# Designing a nanobody against a JAB domain-containing protein

The target is a JAB domain-containing protein: MWKQEAEKHFQGCKPAEGCGLLAEKDGKEFFWPCKNLASHLDVEITFAIDPLDYAACEDSGAEVLAVIHSHVEGGAEPSEADKKNCRIFMLDWYIYSIQDDNWHYMETELC

The starting nanobody, numbered sequentially along its chain: DVQLQASGGGSVQAGGSLRLSCVASQNISSFDSMGWYRQVPGSQRERVALIIGDFTFYAGSVEGRFTISRDNAKNSIYLQMNNLKPEDSAVYYCRAAGDESYWGQGTQVTVSS

This is the structural model for those sequences.
């Protein structure tokens, strides 16, 4: 299940926020891990999607369905920066709170 | 108030080409991103193409056939659609996003065999 894969990746990214993509190929959804660009910043740093990781996922023949990222501290509620990224990437957005062990989902069309 | 006006749709036979245009009522450089969606009745809208800065992204089904581009002087984005297939038939919408999100009116594309 892609959520378990994402959670494992996010634990490995601590203390930084982790990110990845929800992708689909041949009707099967999976987690595509992305590089953490916020390696030198505090836990409040909003992750920006690396366009090269996005492009690599598409080049593998997969369809990108959503962006997935973690909050290390605090809940899964989106920040204003998270909402803006959801709008500008035109992708649905999942947030996992490591602290609370729960998920939040946003549709890009509603952002 | 931002307005987006999409045009260029029409009917074409499979293998043909169309070019869609989306004109903004304000300077498009003020948006962080712009893109194209399409919708077949009874389905959710799907993103077709996206431009953010110098990066472009495409749905897998249109990769290599469609090209999104931007002309800041004309406050417009375009979607060049080549080698059209019947499954490309849909209403196409442009979207602009930044501090808020805006949608254009749709333009119908119909591809016949």
């Amino acid at each position: 299940m892609w959520k378990q894969e994402a959670e494992k990746h996010f634990q490995g990214c601590k203390p930084a926020e982790g990110c990845g993509l929800l992708a689909e190929k041949d009707g099967k959804e999976f987690f595509w891990p992305c590089k953490n660009l916020a390696s030198h910043l505090d836990v409040e740093i909003t992750f920006a999607i690396d366009p090269l990781d996005y492009a690599a996922c598409e080049d593998s023949g997969a369809e990108v369905l959503a962006v997935i990222h973690s909050h290390v501290e605090g809940g899964a509620e989106p920040s204003e920066a998270d909402k803006k990224n959801c709008r500008i990437f035109m992708l649905d957005w999942y947030i996992y709170s490591i602290q609370d062990d729960n998920w939040h989902y946003m549709e890009t069309e509603l952002c | 108030d931002v307005q987006l006006q999409a045009s260029g749709g029409g009917s074409v036979q499979a293998g043909g080409s169309l070019r869609l245009s989306c004109v903004a009522s304000q300077n498009i450089s003020s948006f962080d991103s712009m893109g194209w969606y399409r919708q077949v009745p009874g389905s959710q809208r799907e993103r077709v193409a996206l431009i953010i800065g110098d990066f472009t992204f495409y749905a897998g089904s249109v990769e290599g056939r469609f090209t999104i581009s931007r002309d800041n002087a004309k406050n417009s984005i375009y979607l060049q659609m080549n080698n059209l297939k019947p499954e490309d038939s849909a209403v196409y919408y442009c979207r602009a996003a930044g501090d808020e999100s805006y949608w254009g009116q749709g333009t119908q594309v119909t591809v016949s065999s």

All structures and outcomes here come from comparing computer predictions, not from measurements.

## 1. F57Y+A59R

Binder F57 rests against target Y54, and A59 grazes target E63. What does F57Y+A59R do?

It is predicted to strengthen binding and becomes the running best. In a shifted pose, Y57 hydrogen-bonds to the target's I49 backbone and contacts its I49, P51, Y54 and F89. R59 only brushes target E58, so tyrosine's added hydroxyl is the likelier cause.

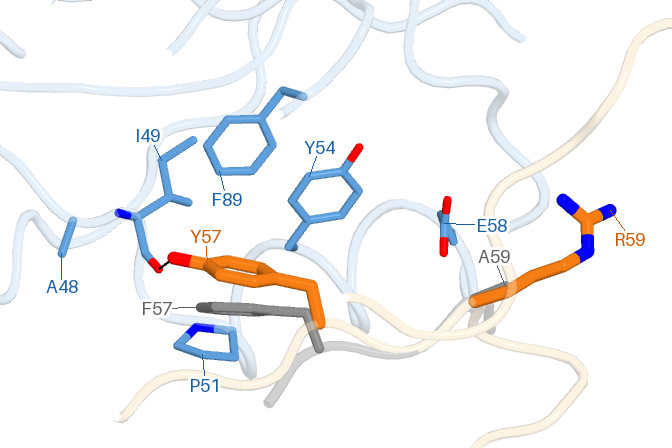
F57Y+A59R near target I49, P51, Y54, E58 and F89, with old side chains gray (overlaid on the new pose), new ones orange and target residues blue. These views use one predicted model apiece and draw its polar contacts as dashes; the text follows the consensus of the predictions, so the two can differ.

## 2. S33N+I52N

Binder S33 touches target I88, while I52 lies against target I88 and F89. How does S33N+I52N fare?

Computed binding goes down sharply. No reliable pose emerges, plausibly because polar amides suit this hydrophobic stretch of helix poorly.

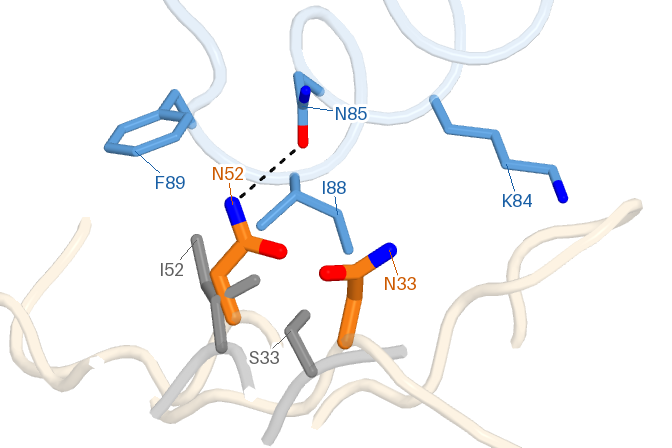
S33N+I52N near target K84, N85, I88 and F89.

## 3. I52N+Y58S

What about I52N+Y58S, where I52 meets target I88 and F89, and Y58 skims target E58?

The pair is computed to be unfavorable. The pose moves, N52 hardly reaches those hydrophobic residues, and S58 has no stable contact. Lost nonpolar packing may be responsible.

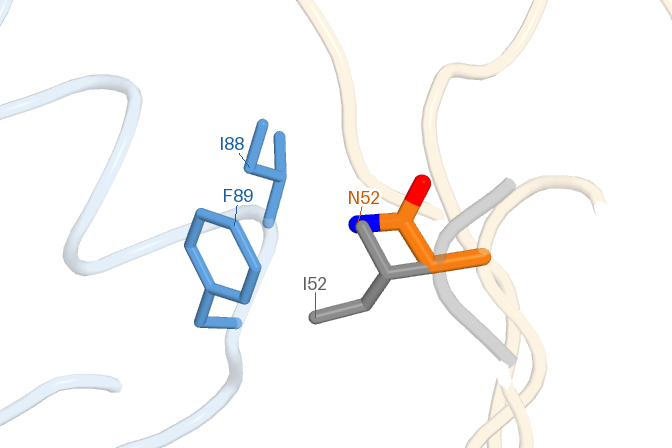
I52N by target I88 and F89, with the old binder overlaid on the new pose.

## 4. D32N+F55V

Binder D32 forms a salt bridge with target K84, and F55 covers target L37, A48 and P51. What follows from D32N+F55V?

It is predicted to weaken binding greatly. Neutral N32 merely grazes target K84 and I88, and the smaller V55 keeps only target P51. Either loss could matter.

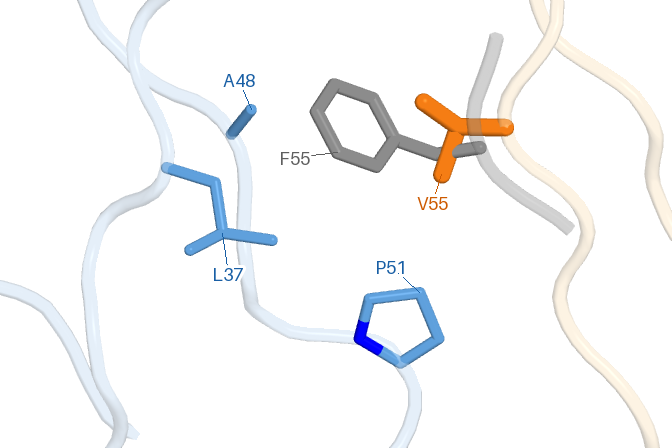
F55V beside target L37, A48 and P51.

## 5. R59Y+G98N

Binder R59 brushes target E58, and the backbone of G98 hydrogen-bonds to target R87. Does R59Y+G98N help or hurt?

This variant is computed to be strongly unfavorable. It has no dependable pose, so contacts cannot tell us why.

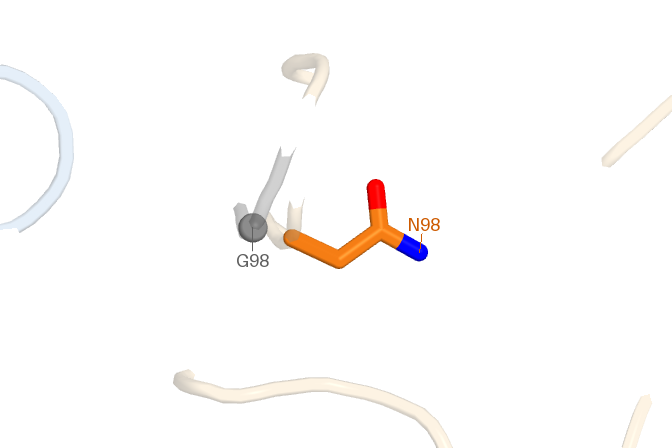
G98N, with no target residue near enough to draw.

## 6. Y57F+G98A

Binder Y57 bonds to the target's I49 backbone, and G98 to target R87. Which way does Y57F+G98A go?

Computed binding goes down. A98 keeps its backbone bond, but the pose shifts and F57 contacts only target Y54, which points toward the missing hydroxyl.

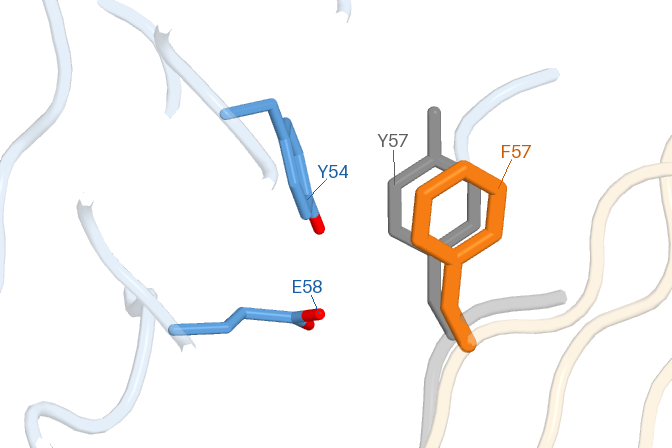
Y57F near target Y54 and E58, with the old binder overlaid on the new pose.

## 7. Y57I+D99E

Binder Y57 sits among target I49, P51, Y54 and F89, while D99 pairs with target K84. What comes of Y57I+D99E?

The swaps are predicted to weaken binding. In an altered pose, E99 retains the salt bridge and adds a backbone bond to target R87. I57 touches only target Y54 and lacks tyrosine's hydrogen bond, probably the greater change.

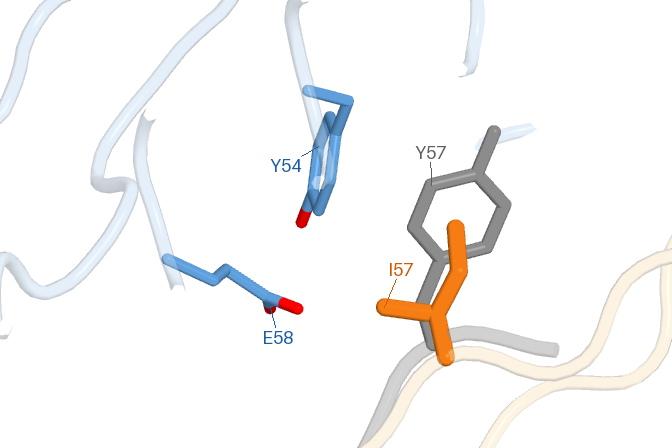
Y57I near target Y54 and E58, with the old binder overlaid on the new pose.

## 8. T56D+S101D

Binder T56 scarcely reaches target P51, and S101 has no stable target contact. What might T56D+S101D do?

Computed binding goes up, and both swaps join the running best. Neither aspartate gains a contact. Binder L50 and R95 now press on target I88, and binder E63 loses a like-charge approach to target D59, but D99 gives up its salt bridge to target K84. These mixed changes offer no clear explanation.

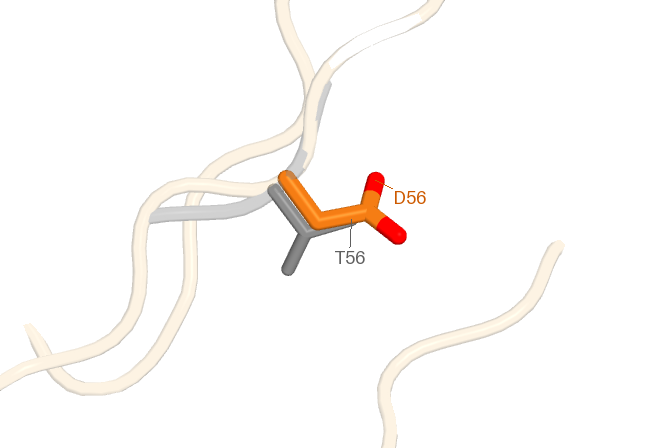
T56D, with no target residue near enough to draw.

## 9. D32S+L50F

With D32 paired to target K84 and L50 against target I88, how does D32S+L50F turn out?

It is computed to be highly unfavorable. S32 makes a hydrogen bond in place of the salt bridge, F50 meets target F89 instead, and binder R47 loses its salt bridge to target E58. Lost charge pairing and added bulk may both contribute.

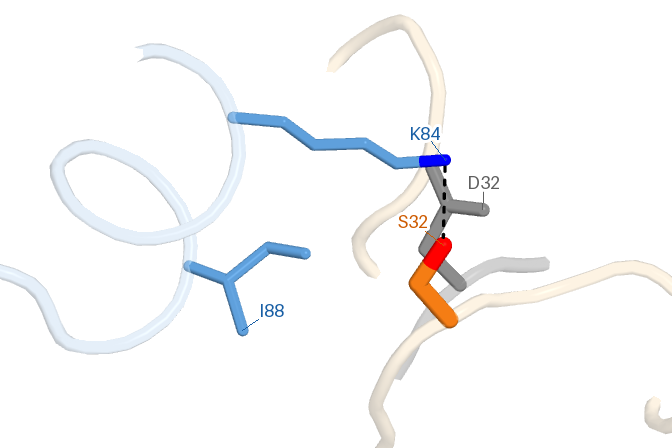
D32S beside target K84 and I88.

## 10. F55L+R95K

Binder F55 spans target L37, A48 and P51. R95 bonds to the target's R87 and I88 backbones and leans on its I88 and M90. What happens with F55L+R95K?

Computed binding goes down steeply. L55 loses target A48, and K95 keeps only the bond to target R87. Lysine preserves the charge but probably cannot replace arginine's broad array of hydrogen-bond donors.

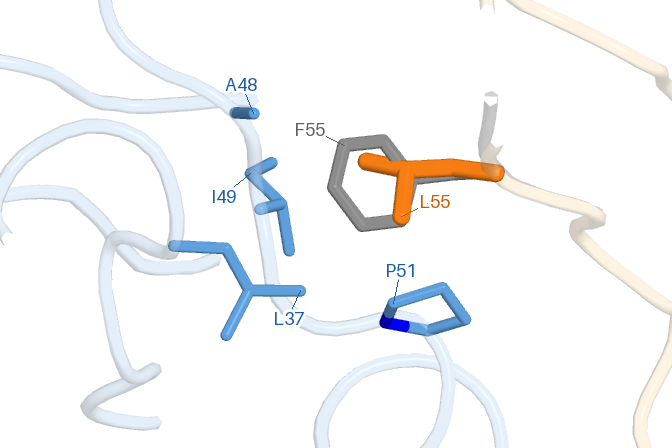
F55L beside target L37, A48, I49 and P51.

## 11. Y57F+R95Y

Binder Y57 and R95 both hydrogen-bond to the target's backbone, at I49 and at R87 and I88 respectively. Where does Y57F+R95Y lead?

The variant is predicted to weaken binding severely. Its placement is uncertain, perhaps because both bonding groups disappear at once.

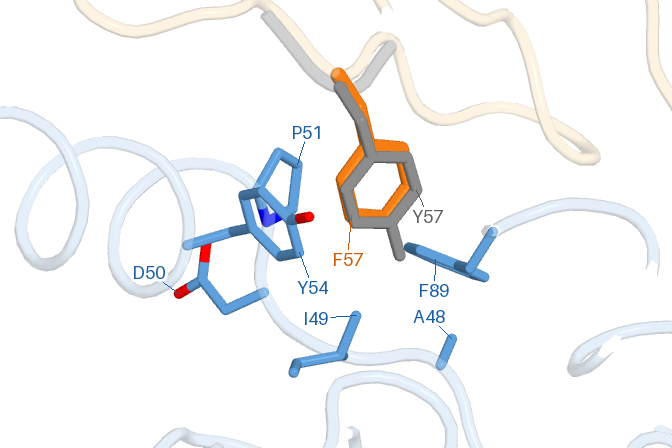
Y57F near target I49, P51, Y54 and F89.

## 12. I52L+Y57F

Binder I52 contacts target I88 and F89, and Y57 bonds to the target's I49 backbone. What is the effect of I52L+Y57F?

The combination is computed to be very unfavorable. Both new residues keep their predecessors' packing partners, leaving the lost hydrogen bond as the main suspect.

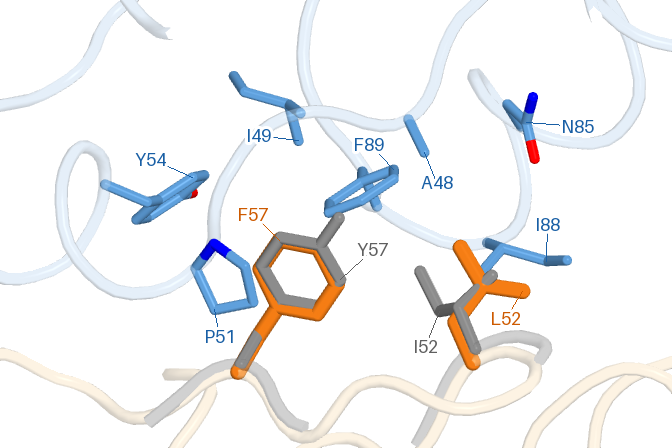
I52L+Y57F among target I49, P51, Y54, I88 and F89.

## 13. L50V+R95W

Binder L50 touches target I88, while R95 engages target R87, I88 and M90. How does L50V+R95W compare?

Computed binding goes far down. Both new side chains rest on target I88, but W95 makes neither backbone bond and misses target M90. A large ring seems a poor substitute for arginine here.

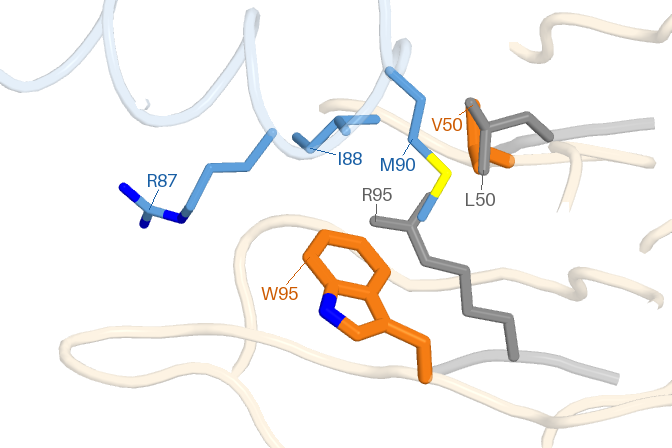
L50V+R95W beside target R87, I88 and M90.

## 14. I52F+R59A

What should we expect of I52F+R59A, given that I52 meets target I88 and F89, and R59 grazes target E58?

It is predicted to weaken binding substantially. F52 keeps both partners and adds target N85, while A59 still skims target E58. The contacts do not explain the drop, though the ring may be too bulky or the lost charge may matter.

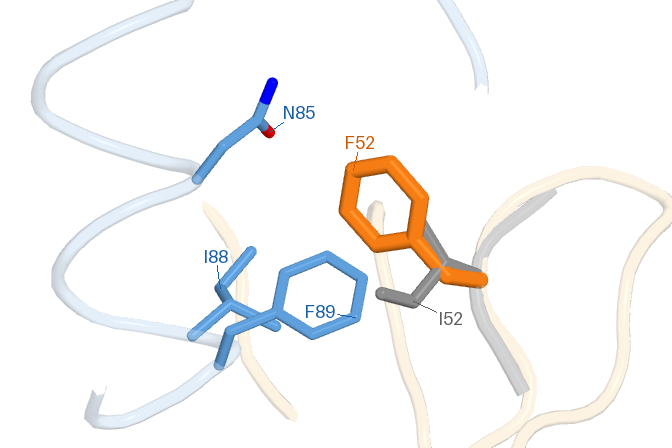
I52F beside target N85, I88 and F89.

## 15. I52L+G98A

Binder I52 lies on target I88 and F89, and G98 bonds through its backbone to target R87. What does I52L+G98A bring?

The pair is computed to be favorable and is carried into the running best. Those contacts persist, binder D32 gains a salt bridge to target R87, and binder L50 regains target F89. Leucine may fit better, or alanine may steady the loop. Each swap earlier lost alongside Y57F, which further suggests that the missing hydroxyl caused those losses.

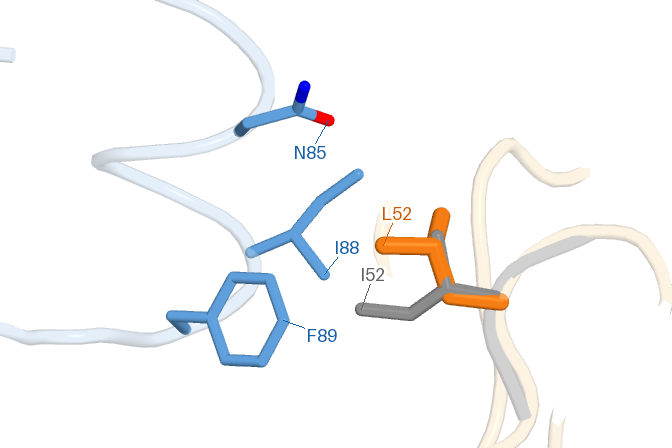
I52L beside target N85, I88 and F89.

## 16. Y57F+R59A

Binder Y57 bonds to target I49 and touches target Y54, while R59 brushes target E58. What if Y57F+R59A restores the starting residues?

Computed binding goes down markedly. F57 loses both that bond and the Y54 contact, and salt bridges from binder D32 to target R87 and binder R47 to target E58 disappear. The disturbance appears to spread across the interface.

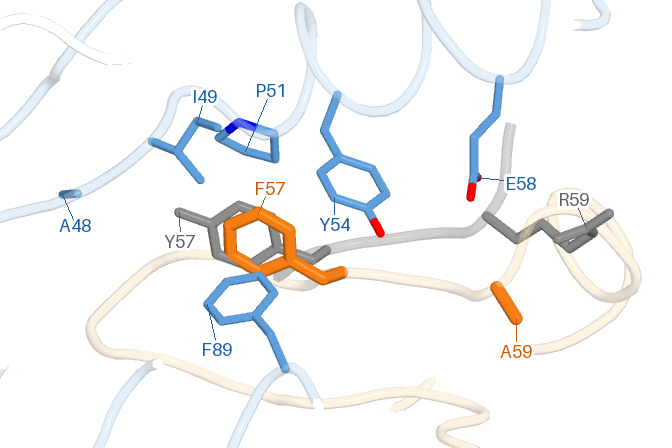
Y57F+R59A near target I49, P51, Y54, E58 and F89.

## 17. S33R+L52G

Binder S33 and L52 share target I88, and L52 also reaches target F89. How does S33R+L52G perform?

It is computed to be strongly unfavorable, with no trustworthy pose. Placing a long charged side chain by this nonpolar patch while removing leucine probably spoils the fit.

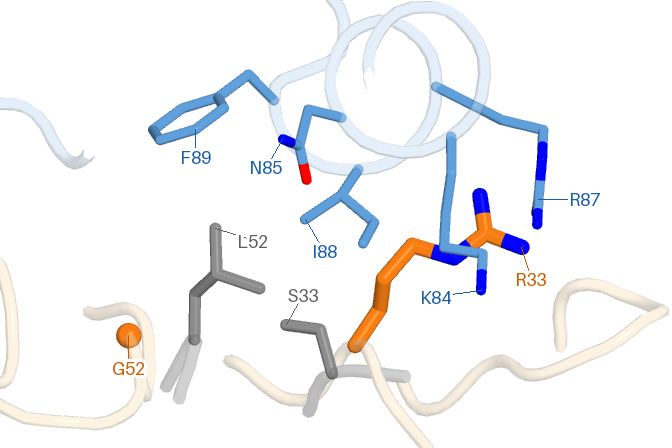
S33R+L52G laid onto the earlier pose, near target K84, R87, I88 and F89.

## 18. S33I+Y58I

Binder S33 touches target I88, and Y58 skims target A55 and E58. What results from S33I+Y58I?

These swaps are predicted to weaken binding. Both positions keep their contacts, and binder R59 gains a salt bridge to target E58. However, L50 leaves target I88 and F89, and D32 loses target R87, so the cost may be indirect.

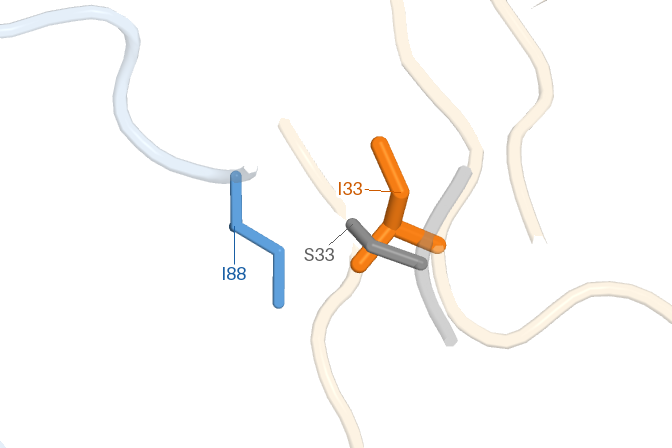
S33I beside target I88.

## 19. S33T+Y57R

With S33 on target I88 and Y57 among target I49, P51, Y54 and F89, what does S33T+Y57R do?

Computed binding goes down heavily, and the binder cannot be placed reliably. Flexible, charged arginine probably suits the ring's largely nonpolar site poorly, though threonine may contribute.

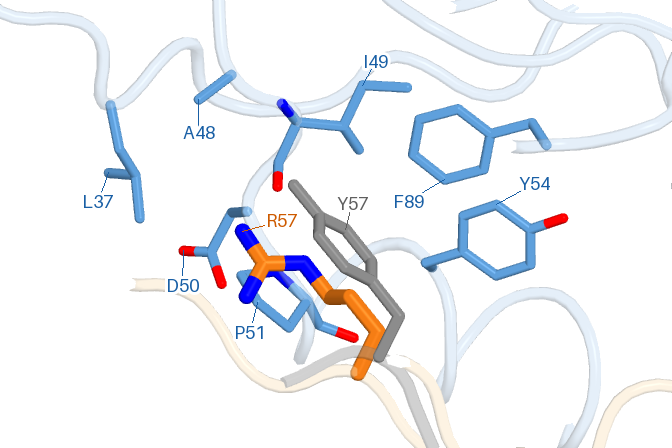
Y57R laid onto the earlier pose, near target I49, P51, Y54 and F89.

## What the target wants

The best design carries I52L+T56D+F57Y+A59R+G98A+S101D. Its interface is modelled confidently, and its predicted binding is far stronger than at the start.

Its sequence is: DVQLQASGGGSVQAGGSLRLSCVASQNISSFDSMGWYRQVPGSQRERVALILGDFDYYRGSVEGRFTISRDNAKNSIYLQMNNLKPEDSAVYYCRAAADEDYWGQGTQVTVSS

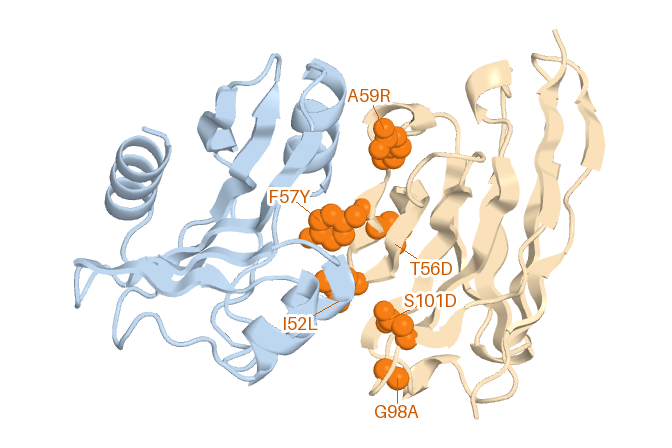
The final complex, with the target pale blue, the binder pale orange and side chains that differ from the start as orange spheres.

The predictions most consistently favor tyrosine at binder position 57, with its ring among target I49, P51, Y54 and F89 and a hydrogen bond to the I49 backbone. Over target I88 and F89, they favor leucines at binder positions 50 and 52, with a small serine at 33. Binder F55 covers target L37, A48 and P51, while the binder's framework Y37 and W103 rest on target M90.

Around this packing, the favored polar contacts join binder D32 to target K84 and R87, binder R47 to target E58, and binder R95 to the target's R87 and I88 backbones. A small residue at binder position 98 keeps a backbone bond to target R87.

Because swaps come in pairs, each individual preference is an inference. Within that limit, the predictions favor keeping the Y57 hydroxyl and R95, and avoiding a neutral residue at 32, a larger one at 33, a smaller one at 55, or asparagine, glycine or phenylalanine at 52.